How does a small helical protein cover a greasy patch that has charged groups around its rim? That is the problem posed by this site on a DUF2935 domain-containing protein from Clostridiaceae, where helices present leucine, valine and phenylalanine alongside polar and charged side chains. All structures and outcomes here are computed predictions, not measurements, and real binding may differ.

The target sequence: MYNVYRRIQLYCYTLATNLTCVFNELLLWTDISSEHPIFIETVAKLTNKKLPKKLLDELKKVNSDFSKLNKKVENLKKRCFSHGPANPYVIMEIKKIIHEFFQYDMYFINLLCNIMEYEKEDKVWQTLLHHIHHEQKFMYELFTQLYKQL

The starting binder, a 69-residue miniprotein: MDEEREREYERALEELGLDQEEFRRRSGGPRDELFLAVAALAIIARNMDERAKERARDILEDILEELEQ

A model of the two together, with the target as the first chain:
């Protein structure tokens, strides 16, 4: 006869292992997303690109938003593991963080499209922007899959 | 490209851990826009960690592939 308590115990063990991996992914990709605007601004400055101040200010906002989100993930991980195995409250907070990531990522993807309208003939510049755009789209799909598994 | 810029290009490639002979061969030699991009990415990577250097190398690989077309 199948034992319901054995199934519940097995599920909780698996979920705790998955949360460690989920925290590692969240920390990695929020850090990378915070660095991408710095890459763009620095290359633009050194290659003398004449980007509007509005776009440069929006890049700074993206860096700030993802940096704060990265810190939010660190703090949640710290609280979670100081109190033992994962609990439903932590899963709810992770889902809220992923939802914030979607909002910041959509904003950044749209910003990248606007920046791409400048210096269209510069293959080096365009390739930098398309590389970052591709990675941000990959992150959106990655976090969509993570969200579904929670 | 003058001697000072050439030395800075060599330093930037070495700092990013790129094979200088292979990189120059694939890019067709130094170009102003490529030099400036390599220098910018090396400056960023110098102030960040080894993961930032790997990301810079990935971007430069995409740039090399585009230039080879």
């Amino acid at each position: 006869m199948y034992n319901v308590y054995r199934r519940i115990q097995l599920y909780c063990y698996t979920l705790a292992t998955n949360l460690t991996c989920v925290f590692n992914e969240l920390l990695l990709w929020t850090d990378i997303s915070s660095e991408h605007p710095i890459f763009i601004e620095t290359v633009a400055k050194l290659t003398n690109k004449k980007l509007p101040k509005k776009l440069l200010d929006e890049l700074k906002k993206v860096n700030s938003d993802f940096s704060k989100l990265n810190k939010k993930v660190e703090n949640l991980k710290k609280r979670c593991f100081s109190h033992g195995p994962a609990n439903p409250y932590v899963i709810m907070e992770i889902k809220k963080i992923i939802h914030e990531f979607f909002q910041y990522d959509m904003y950044f993807i749209n910003l990248l499209c606007n920046i791409m309208e400048y210096e269209k003939e510069d293959k080096v510049w365009q390739t930098l922007l398309h590389h970052i755009h591709h990675e941000q789209k990959f992150m959106y799909e990655l976090f969509t899959q993570l969200y579904k598994q929670l | 490209m003058d001697e000072e810029r050439e030395r800075e290009y060599e330093r930037a490639l070495e700092e990013l851990g790129l094979d200088q002979e292979e990189f120059r061969r694939r890019s067709g030699g130094p170009r102003d826009e490529l030099f400036l991009a390599v220098a910018a990415l090396a400056i960023i990577a110098r102030n960040m960690d080894e993961r930032a250097k790997e990301r810079a190398r990935d971007i430069l690989e995409d740039i090399l592939e585009e230039l080879e077309q």

Each trial mutates the current lead, meaning the best binder so far, and is compared with it.

## Trial 1: Asp62→Gln

Compared with the current lead, does Asp62→Gln improve binding? No, predicted binding declines sharply. Asp62, on the binder's fourth helix, hydrogen-bonds to target His131, and with glutamine no reliable complex emerges. The longer, neutral amide may be a poor substitute for a short carboxylate here.

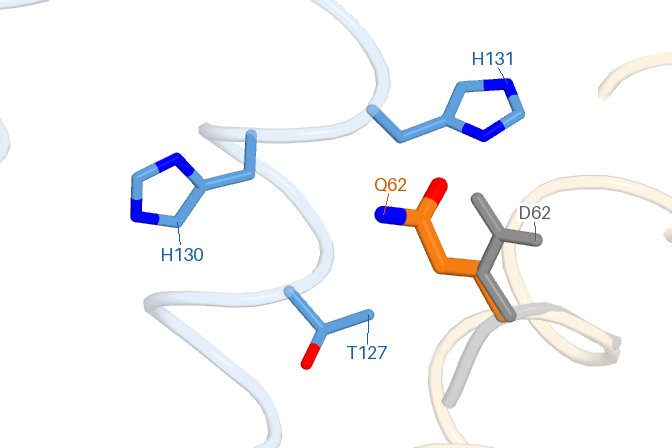
Asp62→Gln overlaid on the lead's pose, with the old side chain gray, the new one orange, and target Thr127, His130 and His131 blue. The close-ups each come from a single predicted structure, whose polar contacts are dashed; the discussion ignores those that don't recur across predictions.

## Trial 2: Arg55→Leu

Should Arg55→Leu be avoided? Not necessarily; it is predicted to be neutral, so the lead stays. On the fourth helix, arginine rests against target Ile32 and forms a salt bridge with target Glu35. Leucine instead meets target Phe39, and that nonpolar contact may offset the loss.

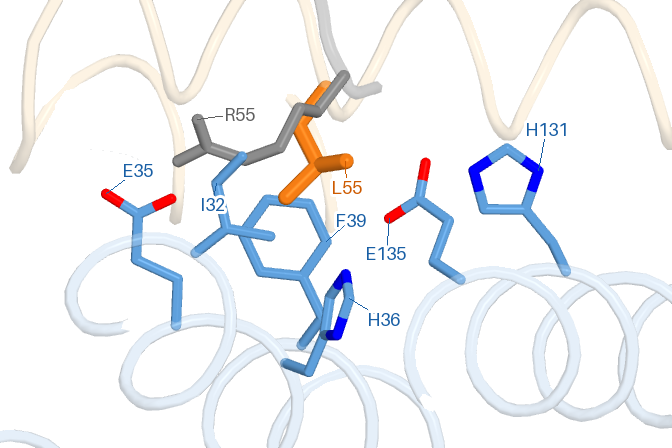
Arg55→Leu among target residues including Ile32, Glu35 and Phe39.

## Trial 3: Leu34→Phe

Does Leu34→Phe help or hurt? Neither, in the prediction, and it is not kept. Both side chains only graze target Val124 from the binder's third helix, so the ring seems to add little. Binder Leu41 loses contact with target Val43 at no evident cost.

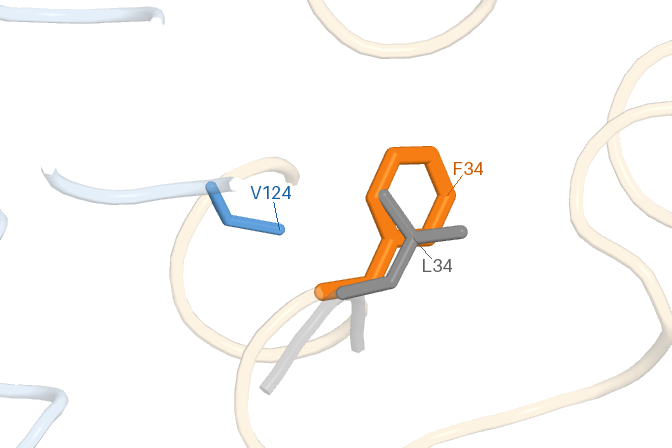
Leu34→Phe beside target Val124.

## Trial 4: Ala42→Ser and Ile63→Leu

Do Ala42→Ser and Ile63→Leu leave binding unchanged? No, modelled binding falls steeply. Ala42, on the third helix, has no lasting target contact, whereas Ile63, on the fourth, sits against target Val124 and Thr127. The variant cannot be placed with confidence. Disturbed packing at position 63 is plausible, but this trial cannot separate the two mutations.

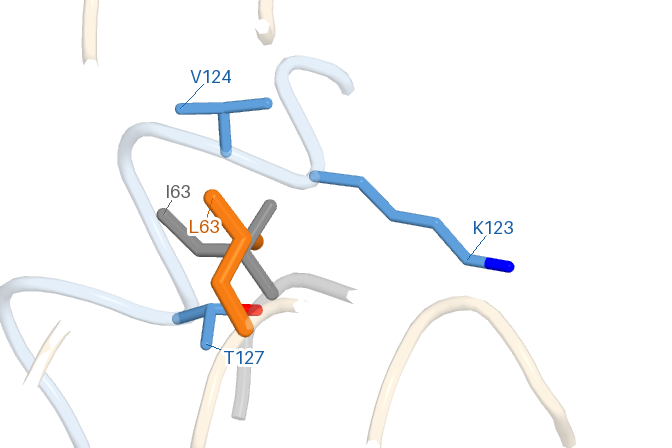
Ile63→Leu with target Lys123, Val124 and Thr127.

## Trial 5: Ile63→Glu

Would the Ile63→Glu variant bind better or worse than the current lead? Far worse, by prediction. Isoleucine covers target Val124 and Thr127, while glutamate yields no dependable binding arrangement. Burying a charge against valine would probably cost water interactions with little in return.

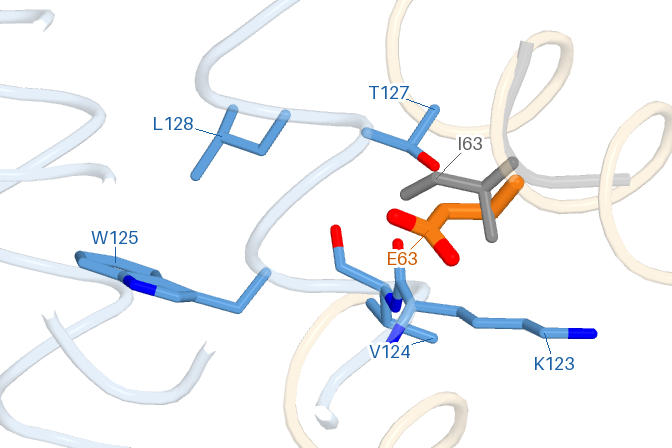
Ile63→Glu overlaid on the lead's pose, near target Val124, Thr127 and Leu128.

## Trial 6: Arg55→Met

Does Arg55→Met give the target a stronger partner? No, an equivalent one is predicted, and arginine stays. Methionine retains the contact with target Ile32 and adds target Phe39, but gives up the salt bridge to target Glu35. As with leucine, nonpolar packing appears able to replace the charge pair.

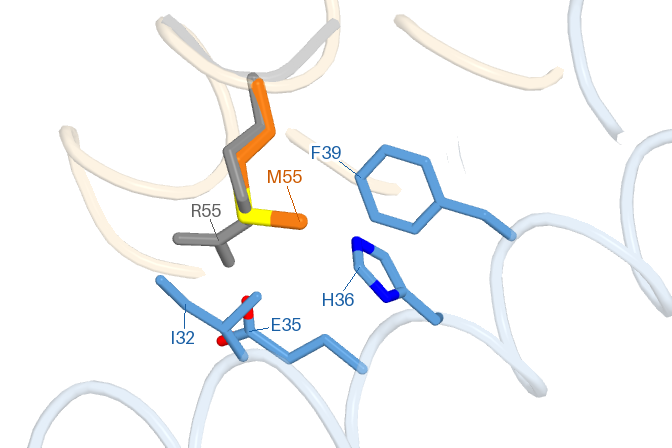
Arg55→Met with target Ile32, Glu35, His36 and Phe39.

## Trial 7: Glu33→Ala and Ile59→Ser

Is binding improved by Glu33→Ala together with Ile59→Ser? No, it is expected to decline greatly. In the lead, third-helix Glu33 leans on target Val124, and fourth-helix Ile59 nestles among target Phe39, Leu128 and His131. The variant has no convincing fit. Small, polar serine probably leaves that hollow unfilled, although losing the glutamate may also matter.

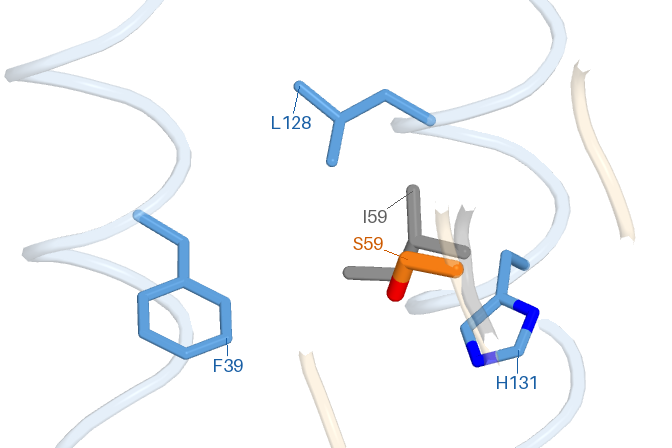
Ile59→Ser overlaid on the lead's pose, with target Phe39, Leu128 and His131.

## Trial 8: Ile59→Gln and Asp62→Leu

Should the pairing of Ile59→Gln and Asp62→Leu be avoided? Yes, predicted binding drops heavily. A polar amide replaces the hydrocarbon facing target Phe39 and Leu128, while a hydrocarbon replaces the hydrogen-bond partner of target His131. No trustworthy complex results, and either mismatch could be responsible.

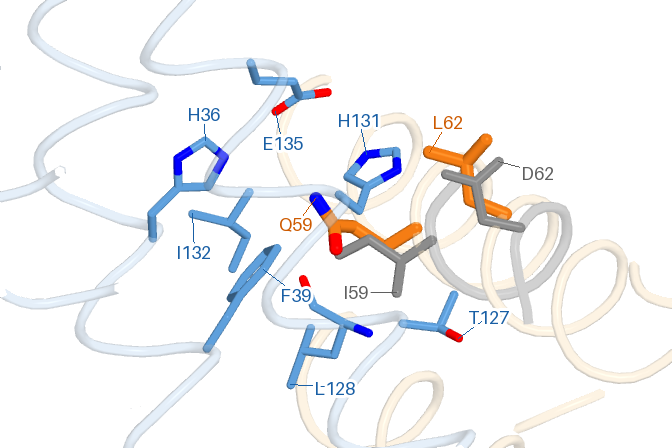
Ile59→Gln and Asp62→Leu overlaid on the lead's pose, near target Phe39, Leu128 and His131.

## Trial 9: Ala40→Ser and Leu41→Ile

Do Ala40→Ser and Leu41→Ile help or hurt? Together they hurt predicted binding. On the third helix, Ala40 tucks against target Thr42, Val43 and Leu46, and binder Leu41 touches the same valine. The variant's placement is uncertain. An added hydroxyl or a shifted branch point might disturb this close fit, but neither is tested alone.

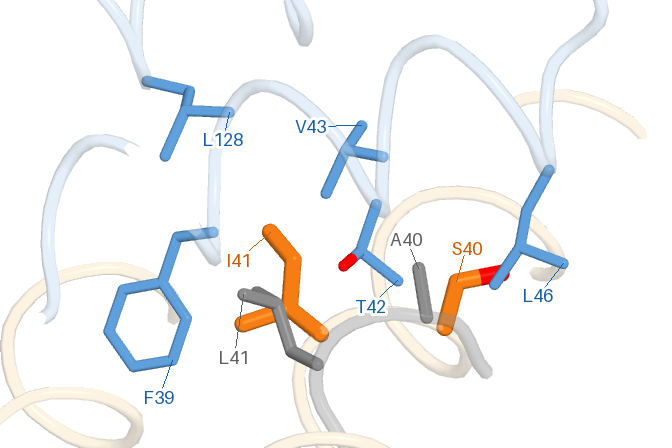
Ala40→Ser and Leu41→Ile near target Phe39, Thr42, Val43 and Leu46.

## Trial 10: Ile59→Thr

Would Ile59→Thr bind better or worse than the current lead? Much worse, according to the prediction. Isoleucine's fit against target Phe39, Leu128 and His131 gives way to a poorly defined complex. Threonine branches similarly but is smaller and polar, which suggests that this position needs hydrophobic bulk.

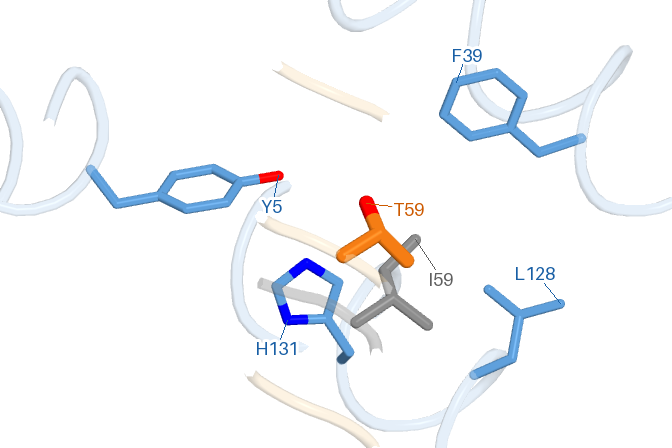
Ile59→Thr with target Tyr5, Phe39, Leu128 and His131.

## Trial 11: Ile44→Ala and Asp49→Ser

Do Ile44→Ala and Asp49→Ser make a stronger partner for the target? Yes, a far stronger one is predicted, and both are carried forward in a new lead. On the third helix, alanine still reaches target Phe39 and Thr42, as isoleucine does, perhaps with less crowding. In the following loop, Asp49 holds a negative charge near target Glu35, whereas neutral serine only brushes it. Better fit, less repulsion or both could explain the gain.

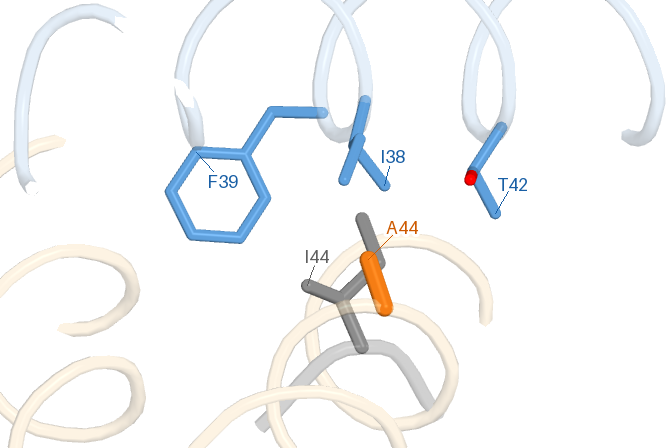
Ile44→Ala with target Ile38, Phe39 and Thr42.

## Trial 12: Ala39→Ile

Does Ala39→Ile offer the target a stronger partner than the current lead? Yes, modelled binding is stronger, and the mutation is kept. Alanine at this third-helix position makes no consistent target contact, while isoleucine just reaches target Leu46. Extra nonpolar cover may help, though so light a touch is an incomplete explanation.

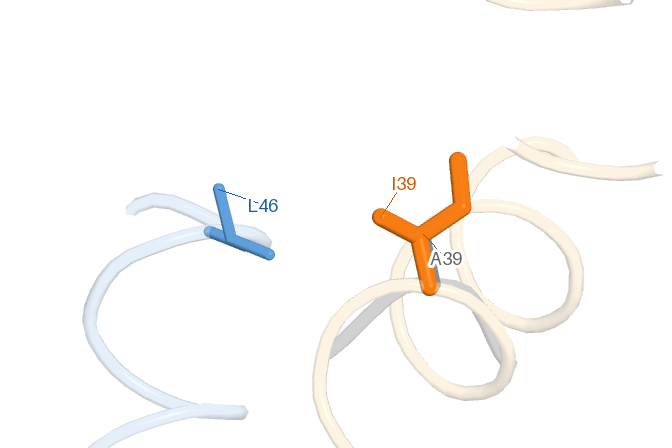
Ala39→Ile beside target Leu46.

## Trial 13: Leu34→Met

Against the current lead, does Leu34→Met improve binding? No, computed binding declines, and leucine stays. Methionine only skims target Val124, just as leucine and phenylalanine do. The contacts do not explain the loss.

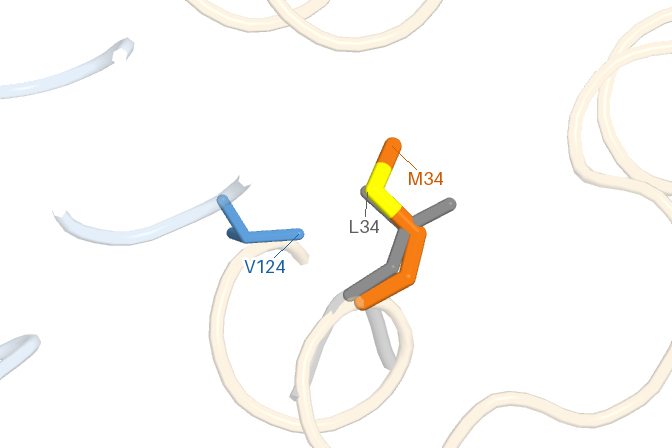
Leu34→Met beside target Val124.

## Trial 14: Glu66→Trp

Should Glu66→Trp be avoided? Not necessarily; its expected effect is neutral, and it is not adopted. Near the end of the fourth helix, glutamate lightly touches target Lys123 and Thr127. Tryptophan lies against that lysine, and binder Ala56 gains contact with target Phe39, yet the added packing brings no clear advantage.

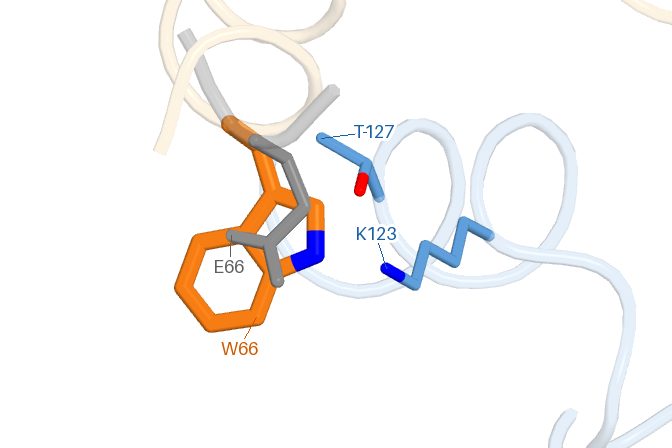
Glu66→Trp with target Lys123 and Thr127.

## Trial 15: Ala40→Leu

Does Ala40→Leu help or hurt? It hurts predicted binding badly. Leucine keeps alanine's contacts with target Val43 and Leu46 but trades target Thr42 for Thr47. Binder Glu33 leaves target Val124 and Asp122, and binder Leu36 leaves target Thr47, while binder Ile43, Ala45 and Ser49 gain contacts. The larger side chain seems to shift the third helix out of its seat.

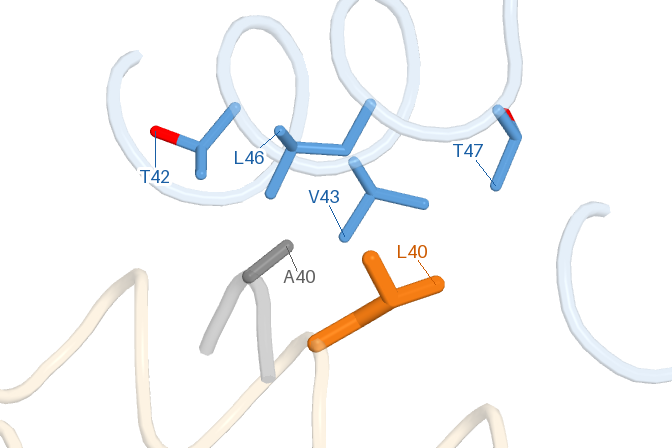
Ala40→Leu with target Thr42, Val43, Leu46 and Thr47.

## Trial 16: Ile63→Leu

Does Ile63→Leu alone leave binding unchanged? No, modelled binding goes far down. Leucine touches target Val124 and Thr127 just as isoleucine does, and binder Glu33 even loses its close approach to the like-charged target Asp122. These contacts do not account for the drop, but isoleucine's particular shape may matter, which would also fit trial 4.

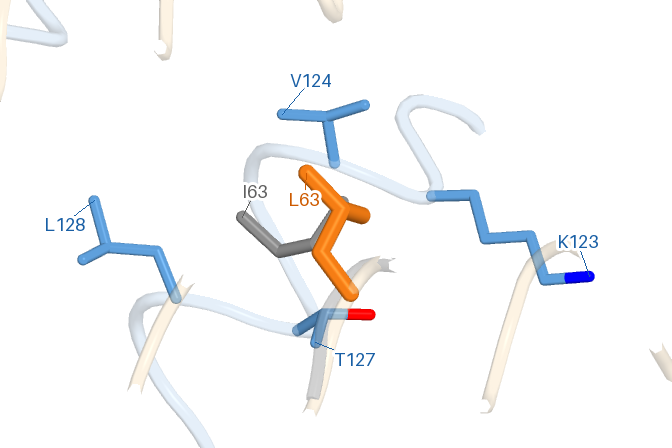
Ile63→Leu with target Lys123, Val124, Thr127 and Leu128.

## Trial 17: Leu41→Phe

Would the Leu41→Phe variant bind better or worse? Far worse than the current lead, by prediction. Leucine now contacts target Phe39 and Val43, while phenylalanine keeps the valine and swaps target Phe39 for Leu128. Binder Asp62 loses its packing against target His131, and binder Arg51, Arg55 and Glu66 gain interactions. The ring may be forcing a less favorable arrangement.

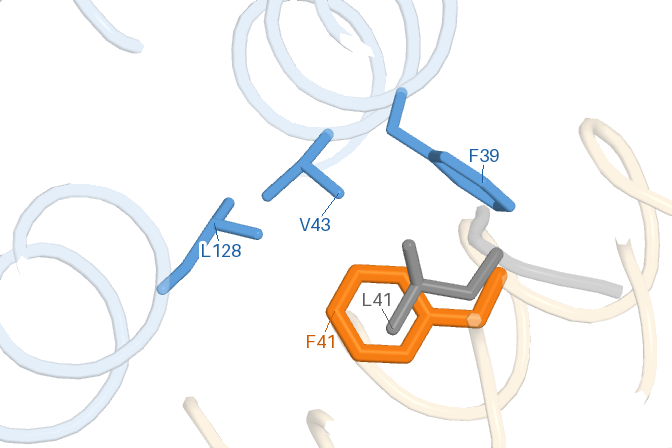
Leu41→Phe with target Phe39, Val43 and Leu128.

## Trial 18: Arg31→Asn

Does Arg31→Asn give the target a stronger partner? Yes, a stronger one is predicted, and it becomes the lead. Neither side chain at this loop position stays in touch with the target. Elsewhere, binder Arg51 gains packing with target Leu28, and binder Glu66 a backbone hydrogen bond with target Lys123. Binder Arg55 and Asp62 lose packing with target Phe39 and His131, respectively. The benefit is presumably indirect, perhaps through the loop's shape.

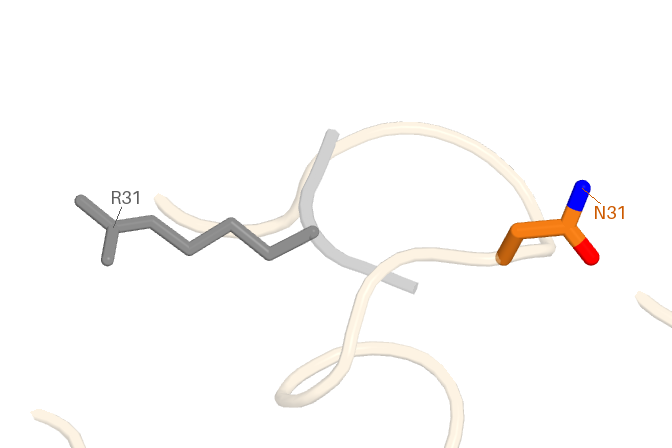
Arg31→Asn with the previous binder overlaid on the new pose and no target residue near enough to draw.

## What does this target want from a binder?

The best design carries Arg31→Asn, Ala39→Ile, Ile44→Ala and Asp49→Ser. Its interface is confidently modelled, and it is predicted to bind far better than the start.

Its sequence: MDEEREREYERALEELGLDQEEFRRRSGGPNDELFLAVIALAIAARNMSERAKERARDILEDILEELEQ

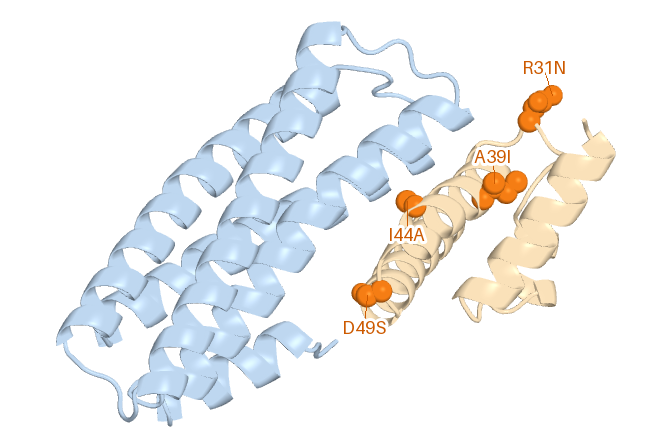
The whole final complex, with the target pale blue, the binder pale orange and the mutated side chains as orange spheres.

The predictions favor a closely fitted nonpolar face built from two binder helices. On the fourth, they favor Ile59 against target Phe39, Leu128 and His131, Ile63 against target Val124 and Thr127, and Asp62 hydrogen-bonded to target His131. They disfavor polar replacements at 59, glutamine at 62, and glutamate or even leucine at 63.

On the third helix, size appears decisive. The predictions prefer alanine to leucine at binder position 40, leucine to phenylalanine at 41, and isoleucine to alanine at the more peripheral 39. They also favor a small Ala44 combined with a neutral Ser49 near target Glu35, though only as a tested pair.

Around the edge, binder position 55 accepts arginine, leucine or methionine, and 66 accepts glutamate or tryptophan. Light or absent contact does not guarantee freedom, however: the predictions disfavor methionine at 34 and prefer asparagine to arginine at 31.